The starting design is a 63-residue minibinder that lays its third helix along the target, an LHH domain-containing protein from Bacillales, with smaller contributions from its other helices. All structures and outcomes here are computed predictions, not measurements.

Target: MPKGTVKDDIYKVTPKEIQKAIEGYEQTGKFKATFRGFEVKAQRPLSHLSDKQVKFLFKKGYSPKDGANDTIILHHHEQKVEGPIIEMPNRYHDLGNKRQHPLGNKGGVGAGEERQQFNTWRKEYWKARYANEIIKRGIIE

Starting design: MSLFAEFLPDVNPKHYEAFRPVYEYYDKRLTKAEADGDGDAYEQIRQLFESAVADLHFEFDDQ

Predicted structure:
């Protein structure tokens, strides 16, 4: 691998990238969001993330941690593929296991094509969440 | 493709030994969840992995 990639390049965010990332994002009046056909509930604040961290996360589409340092899990409600999806810090995921996994080990998003579709959707969802932060903070570029 | 191979281009070589155990740990857990047919576990572990890797990048990328 060539050395000398400037670190600044991975933190740069262009207006076109931002516009594309938020495509399909829809807000409701009750703080719910629909992103490309999936309702997402209980959106968690991302205000604890630094500008540099938000830009990095935008570029990668990685799942963030909340202000208590727990991963924010995107959980399919009642293990159903069609949703809704809940933003849930990992600490609550373990506490609500019976309600979250009514089907035991056999529930949730299946392997193969459905998993790939959800992984792609999830990455793009988080990029949209980070794009909204970047716009709100005025840190494009 | 393994997690390590997928993400290696994003890691500064001088930090490989700090990242490698994290990738291997999660790769093993993802493999088990897949073998068990546990889609919820797979998705949870994938998301935990991503945030752990992000934290390593934040720790080492502090210029």
């Amino acid at each position: 691998m060539p050395k000398g990639t400037v670190k600044d390049d991975i933190y740069k965010v262009t207006p076109k990238e931002i516009q594309k990332a938020i495509e399909g994002y829809e807000q409701t009046g009750k703080f719910k969001a629909t992103f490309r056909g999936f309702e997402v509930k209980a959106q968690r604040p991302l205000s604890h993330l630094s500008d540099k961290q938000v830009k990095f996360l935008f570029k990668k589409g990685y799942s963030p941690k909340d202000g208590a340092n727990d991963t924010i899990i995107l959980h399919h409600h009642e293990q159903k593929v069609e949703g809704p999806i809940i933003e849930m810090p990992n600490r609550y995921h373990d506490l609500g296991n019976k309600r979250q996994h009514p089907l035991g080990n056999k529930g949730g998003v299946g392997a193969g094509e459905e998993r790939q579709q959800f992984n792609t959707w999830r990455k793009e969802y988080w990029k949209a969440r980070y794009a909204n932060e970047i716009i709100k903070r005025g840190i494009i570029e | 493709m393994s997690l390590f191979a997928e993400f290696l281009p994003d890691v500064n070589p001088k930090h490989y030994e700090a990242f490698r155990p994290v990738y291997e740990y999660y790769d093993k857990r993802l493999t088990k969840a897949e073998a068990d047919g546990d889609g919820d576990a797979y998705e949870q572990i994938r998301q935990l992995f991503e945030s752990a890797v992000a934290d390593l990048h934040f720790e080492f990328d502090d210029q």

The third helix begins near the target's His101 and Arg115, crosses Ile73 and Thr71, and ends against Phe56 and Leu57. Acidic binder residues pair with target lysines and arginines along the way. Each variant is compared with its parent, the best design so far, and its swaps are dropped unless it becomes the new parent.

Problem: Binder Glu34 forms a salt bridge with target Arg115, while Glu50 touches target Tyr62, hydrogen-bonds to Ser63 and pairs with Arg122. What does E34D+E50I do?

Solution: It is expected to make little difference, so the parent stays. Asp34 keeps its salt bridge, and Ile50 rests against Tyr62 and Ser63. That packing and new hydrogen bonds elsewhere may offset the loss of Glu50's polar contacts.

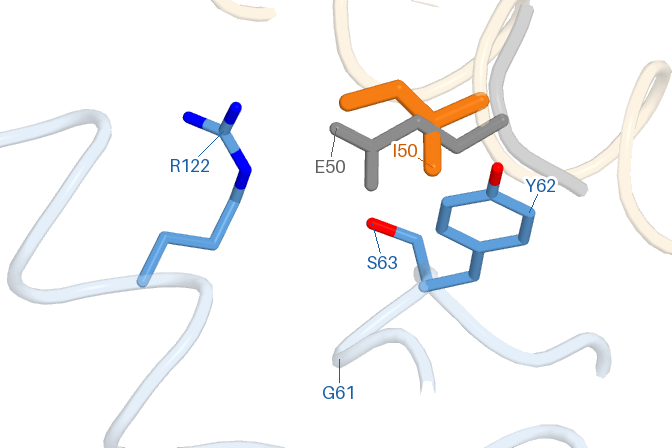
E50I is shown with the old side chain gray, the new one orange, and target Tyr62, Ser63 and Arg122 blue. Throughout, dashed lines are the polar contacts of just the one model drawn; the text goes by what most predictions agree on, which may be fewer bonds.

Problem: Binder Asp40 hydrogen-bonds to target Gln79 and His101, and Tyr42 lies against target Arg115. How does D40N+Y42R fare?

Solution: The pair is expected to hurt badly, and the binder can no longer be placed reliably. Removing an acid and adding an arginine probably suits this basic surface poorly.

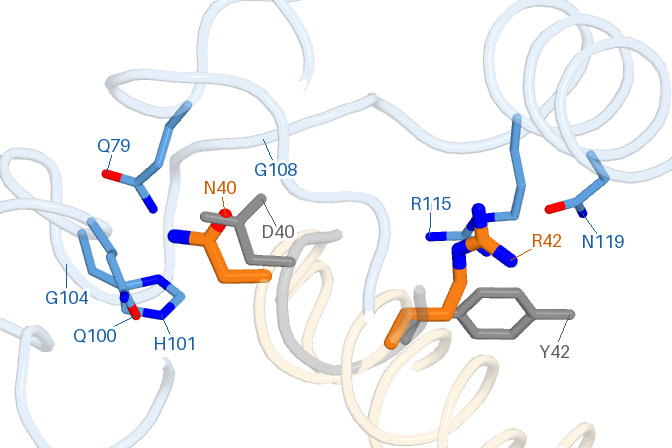
D40N+Y42R is laid onto the parent's pose near target Gln79, His101 and Arg115.

Problem: Binder Gln47 touches target Ile73 and Arg122 and hydrogen-bonds to the Leu74 backbone. Binder Phe58 covers target Gln53, Phe56 and Leu57. What follows from Q47R+F58S?

Solution: This variant is expected to hurt greatly. No dependable pose emerges. Arginine may be repelled by Arg122, and serine is probably too small to cover the hydrophobic patch.

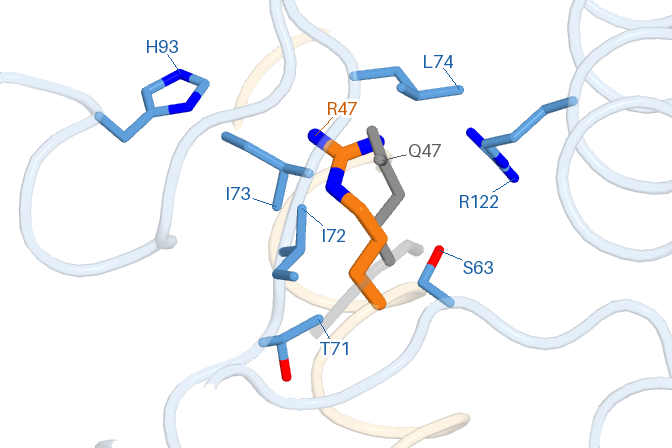
Q47R appears among target Ile73, Leu74 and Arg122.

Problem: Binder Leu48 sits against target Thr71, Ile73 and Asn90, while Asp62, in the binder's tail, has no steady partner. What about L48I+D62N?

Solution: These swaps are expected to hurt. Ile48, branching closer to the backbone, loses Ile73, and Asn62 finds no partner. The cost could lie in the reduced packing or the lost negative charge.

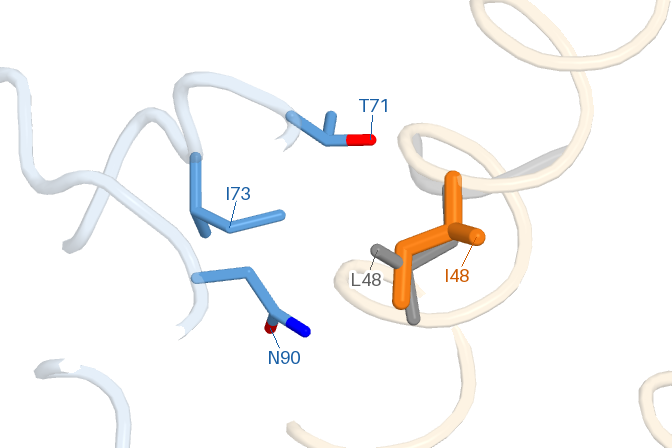
L48I is drawn beside target Thr71, Ile73 and Asn90.

Problem: Binder Glu43 touches target Phe118 and forms a salt bridge with Arg122, while binder Phe58 rests on target Gln53, Phe56 and Leu57. What happens with E43F+F58W?

Solution: The variant is expected to hurt. Phe43 meets target Val109, Arg115 and Phe118 but cannot form the salt bridge, and Trp58 trades target Leu57 for Lys52. The pose shifts, and binder Asp10 loses its pairing with target Lys60. The larger side chains may push the binder out of place, with the new packing failing to repay the lost charge pairs.

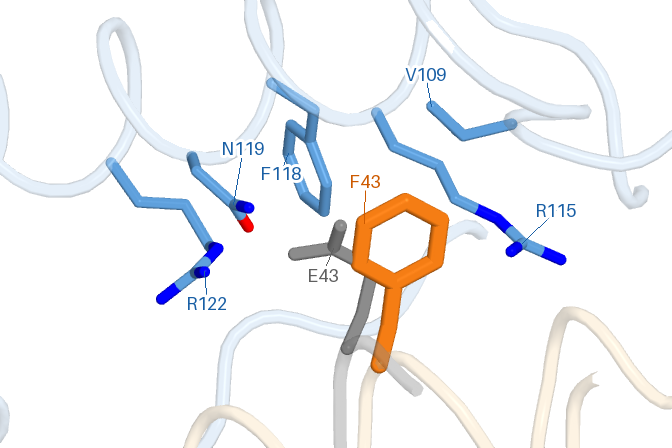
E43F is shown among target Val109, Arg115, Phe118 and Arg122.

Problem: Binder Tyr23, in the second helix, makes no lasting target contact, and Gly39, at the start of the third, grazes target Val109 and Arg115. What does Y23F+G39N bring?

Solution: It is expected to help, and becomes the parent. Asn39 meets Val109, hydrogen-bonds to Arg115 and makes a backbone-to-backbone hydrogen bond with target Asn105, though binder Glu43 loses its salt bridge to target Arg122. Phe23 stays off the interface, so the new polar anchor is the likelier cause, although neither swap is tested alone.

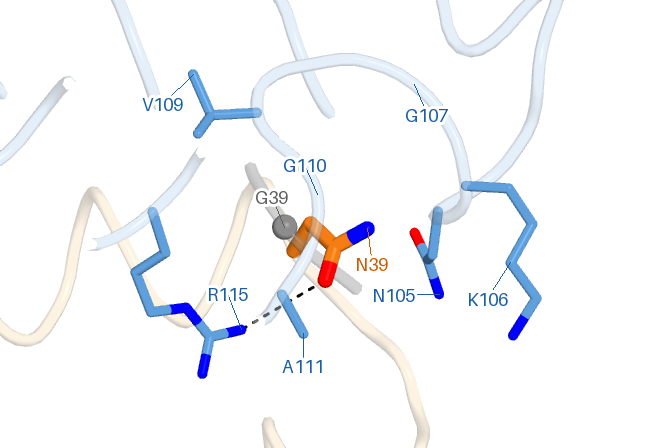
G39N appears beside target Asn105, Val109 and Arg115.

Problem: Binder Ser51 touches target Lys65 and hydrogen-bonds to Thr71, and Phe58 covers the patch around target Phe56. How does S51H+F58S compare?

Solution: It is expected to hurt severely. His51 keeps the same neighbours without the hydrogen bond, and Ser58 loses hold of the patch. Lost aromatic packing plausibly contributes, and histidine may be too bulky for serine's place.

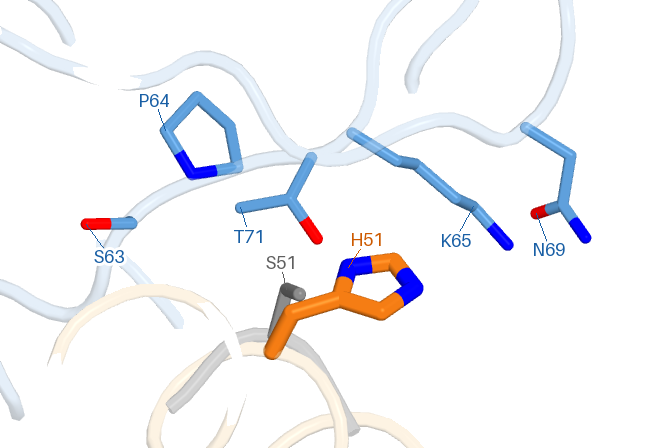
S51H is shown near target Ser63, Lys65 and Thr71.

Problem: Binder Phe7, in the first helix, leans on target Tyr62, and Asp55 pairs with target Lys65. What comes of F7L+D55N?

Solution: The change is expected to hurt. Both new side chains reach the same partners, but neutral Asn55 cannot form the salt bridge. That loss is a likely cause, perhaps alongside the missing aromatic ring.

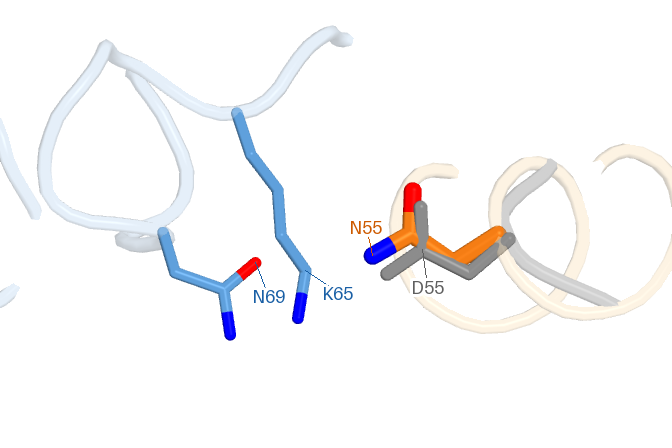
D55N appears beside target Lys65 and Asn69.

Problem: Binder Asp10 pairs with target Lys60 and hydrogen-bonds to Tyr62, while His57 rests on target Phe56. What does D10E+H57L do?

Solution: It is expected to hurt. Leu57 still meets Phe56, but Glu10 keeps only Tyr62, and binder Asn39 and Glu50 lose hydrogen bonds to target Asn105 and Ser63. The altered shapes may disturb the fit along the interface.

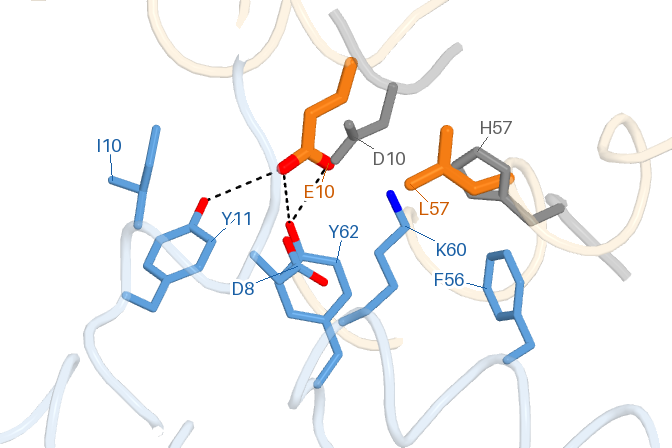
D10E+H57L is drawn with target Phe56, Lys60 and Tyr62.

Problem: Binder Asn39 engages target Asn105, Val109 and Arg115, and Glu50 engages target Tyr62, Ser63 and Arg122. What about N39H+E50G?

Solution: Together they are expected to hurt greatly, leaving the binder's position uncertain. Glycine removes the side chain and may loosen the helix, while histidine may not reproduce asparagine's bonding geometry.

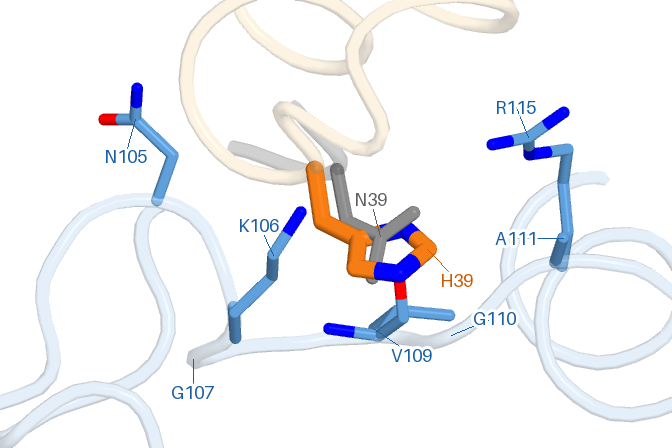
N39H is laid onto the parent's pose near target Asn105, Val109 and Arg115.

Problem: Binder Tyr42 lies along target Arg115, and Phe58 against target Gln53, Phe56 and Leu57. How does Y42R+F58Q fare?

Solution: It is expected to hurt badly. Arg42 hydrogen-bonds to the target backbone at Val109 and Gly110 but puts positive charge beside Arg115. Gln58 contacts target Lys52 and Gln53, leaving Phe56 and Leu57. Repulsion and lost hydrophobic contact probably outweigh the new bonds.

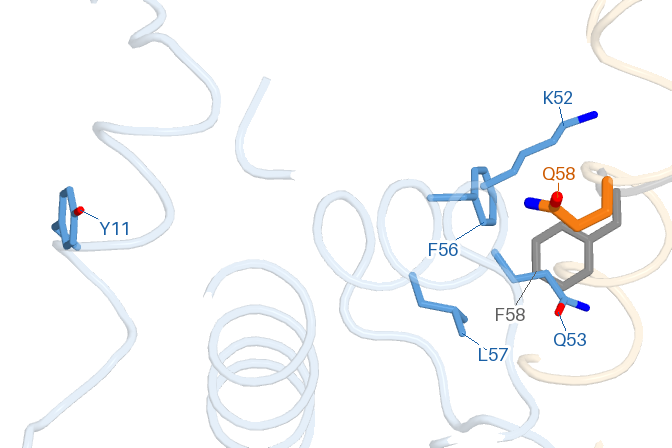
F58Q is shown with target Lys52, Gln53, Phe56 and Leu57.

Problem: With binder Tyr42 on target Arg115, and Glu50 on target Tyr62, Ser63 and Arg122, what follows from Y42N+E50L?

Solution: This pair is expected to hurt severely, and no trustworthy pose results. Since a similar side chain, isoleucine, is tolerated at position 50 in an earlier variant, suspicion falls more on losing the tyrosine.

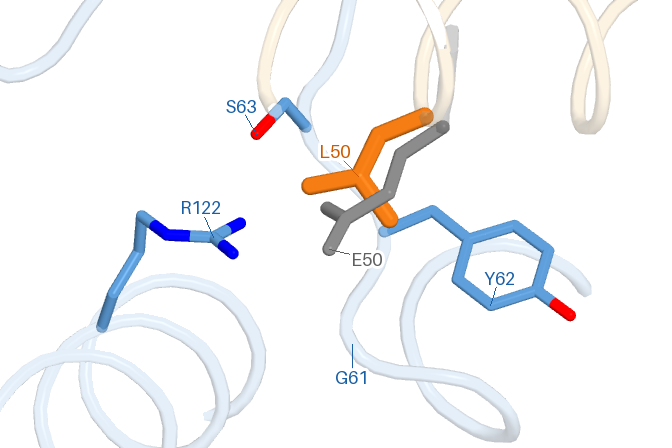
E50L is laid onto the parent's pose beside target Tyr62, Ser63 and Arg122.

Problem: Binder Arg46 touches target Asn119 and sits near the like-charged Arg122, while Asp61 hydrogen-bonds to target Tyr11. What does R46E+D61V bring?

Solution: It is expected to hurt. Glu46 hydrogen-bonds to Asn119 and ends the repulsion, but Val61 loses Tyr11, and binder Glu43 loses a salt bridge with target Arg115. These losses may mask any benefit of reversing the charge.

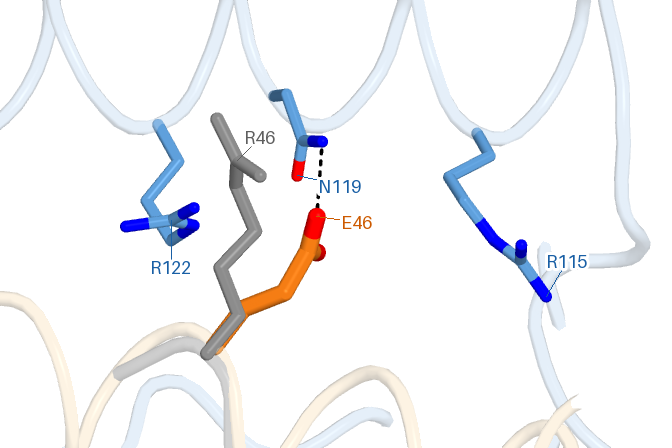
R46E appears among target Arg115, Asn119 and Arg122.

Problem: Y42D+E50Y replaces the binder's ring on target Arg115 with an acid, and its acid on target Tyr62, Ser63 and Arg122 with a ring. What happens?

Solution: The exchange is expected to hurt. Asp42 only grazes Arg115, and Tyr50 keeps glutamate's neighbours without its polar bonds. Opposite charge on so short a side chain apparently cannot replace Tyr42's broad contact.

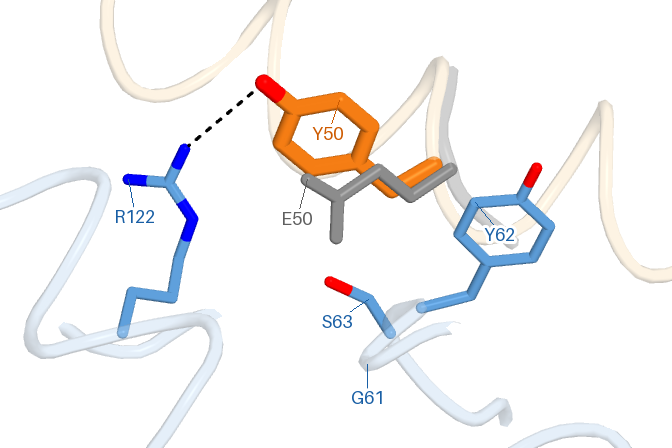
E50Y is drawn against target Tyr62, Ser63 and Arg122.

Problem: In this parent, binder Asp55 and Asp62 form salt bridges with target Lys65 and Lys52, respectively. How does D55A+D62Q compare?

Solution: It is expected to hurt. Ala55 hardly reaches Lys65, and Gln62 has no stable partner. Losing the charge pairs is the likely reason, consistent with the earlier variants that neutralize either position.

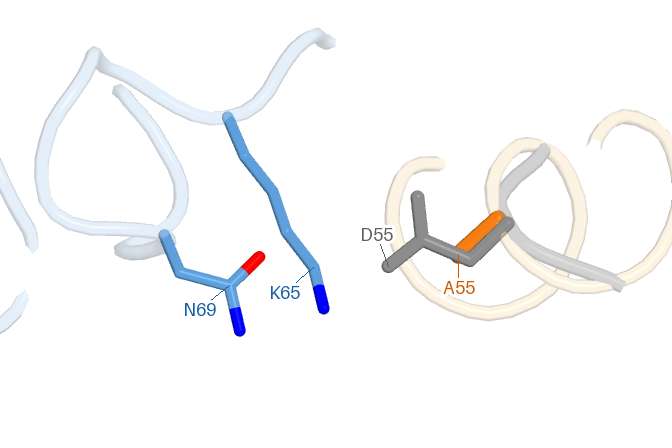
D55A is shown near target Lys65 and Asn69.

Problem: Binder Asp10 engages target Lys60 and Tyr62, and Glu34 pairs with target Arg115. What comes of D10E+E34Q?

Solution: These swaps are expected to hurt. Glu10 preserves aspartate's contacts this time, whereas Gln34 merely brushes Arg115, which points to the lost salt bridge as the probable cost.

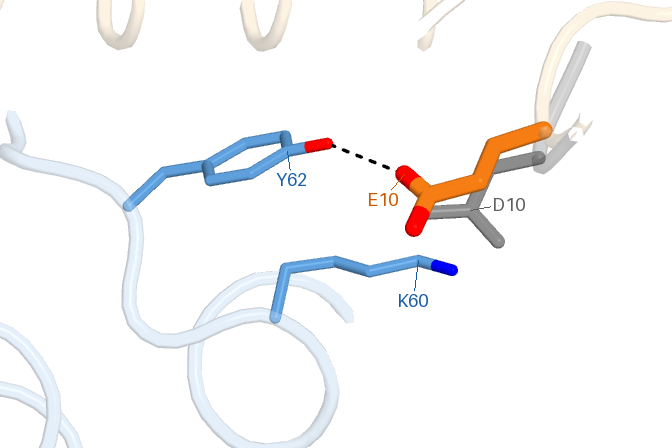
D10E appears beside target Lys60 and Tyr62.

Problem: Binder Asp38, in the loop before the third helix, touches target Asn105, and Leu48 meets target Thr71, Ile73 and Asn90. What does D38E+L48I do?

Solution: The variant is expected to help, and becomes the parent. The longer Glu38 hydrogen-bonds to Asn105, and binder Asn39 gains a bond to the target's Lys106 backbone. Ile48 keeps only Thr71 and also occurs in an unfavorable variant, so the gain probably comes from the loop.

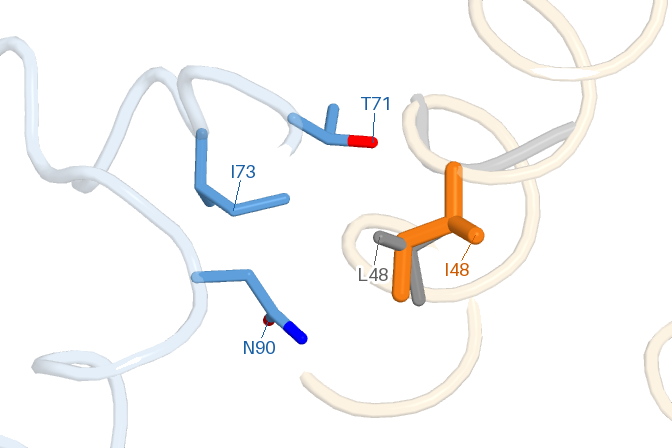
L48I is shown with target Thr71, Ile73 and Asn90.

Problem: Binder Arg46 now hydrogen-bonds to target Asn119, while Gln47 touches target Ile73 and Arg122 and bonds to the Leu74 backbone. What about R46K+Q47L?

Solution: It is expected to hurt greatly. Lys46 scarcely reaches Asn119 or Arg122. Leu47 lies against target Ser63, Ile73 and Arg122, but its side chain cannot hydrogen-bond. Packing seems a poor substitute for the polar bonds here.

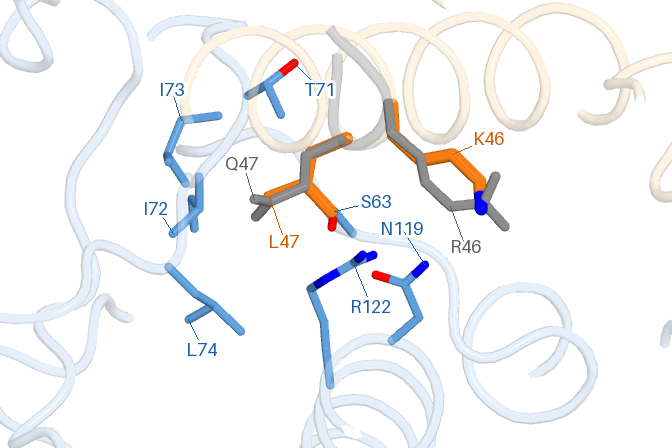
R46K+Q47L is drawn among target Ile73, Leu74, Asn119 and Arg122.

Problem: Binder Tyr42 rests on target Arg115, and His57 on target Phe56. How does Y42T+H57N fare?

Solution: The pair is expected to hurt badly. Without a reliable pose, contacts cannot explain the result, though removing rings near both ends of the helix plausibly weakens its packing.

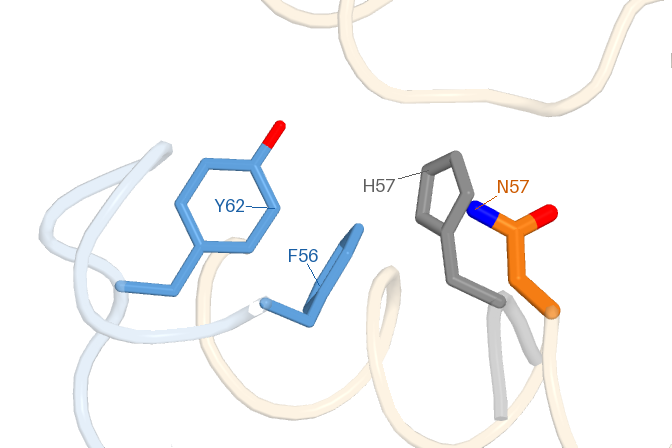
H57N is laid onto the parent's pose near target Phe56 and Tyr62.

The best design carries Y23F+D38E+G39N+L48I, which together are expected to help greatly relative to the start.

Final design: MSLFAEFLPDVNPKHYEAFRPVFEYYDKRLTKAEADGENDAYEQIRQIFESAVADLHFEFDDQ

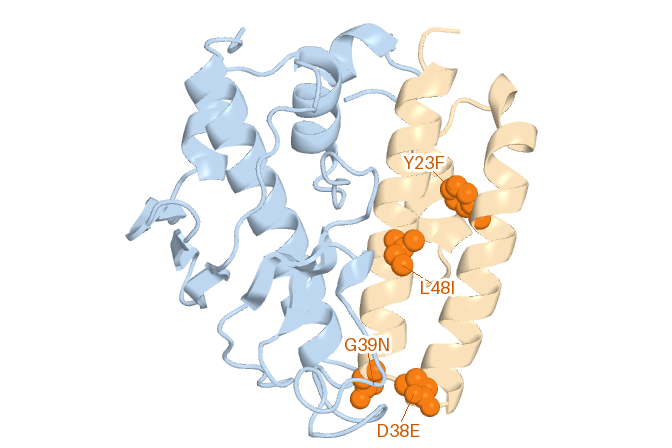
The final complex shows the target in pale blue and the binder in pale orange, with the changed side chains as orange spheres.

The predictions favor a binder whose third helix combines hydrogen bonds with aromatic packing. Near its start, they favor Glu38 and Asn39 against the target's Asn105 loop, and Asp40 beside target Gln79 and His101. In the middle, they favor the Gln47 amide facing the target's Leu74 backbone and a small Ser51 at target Thr71. Position 50 keeps glutamate but appears to tolerate isoleucine. Rings are preferred at binder Tyr42, against target Arg115, and at His57 and Phe58, around target Phe56.

Acids at binder positions 10, 34, 43, 55 and 62 complement the target's lysines and arginines. Because the swaps come in pairs, individual effects remain inferences, but the predictions disfavor neutralizing those acids, adding positive charge near target Arg115 or Arg122, and replacing the rings with nonaromatic side chains.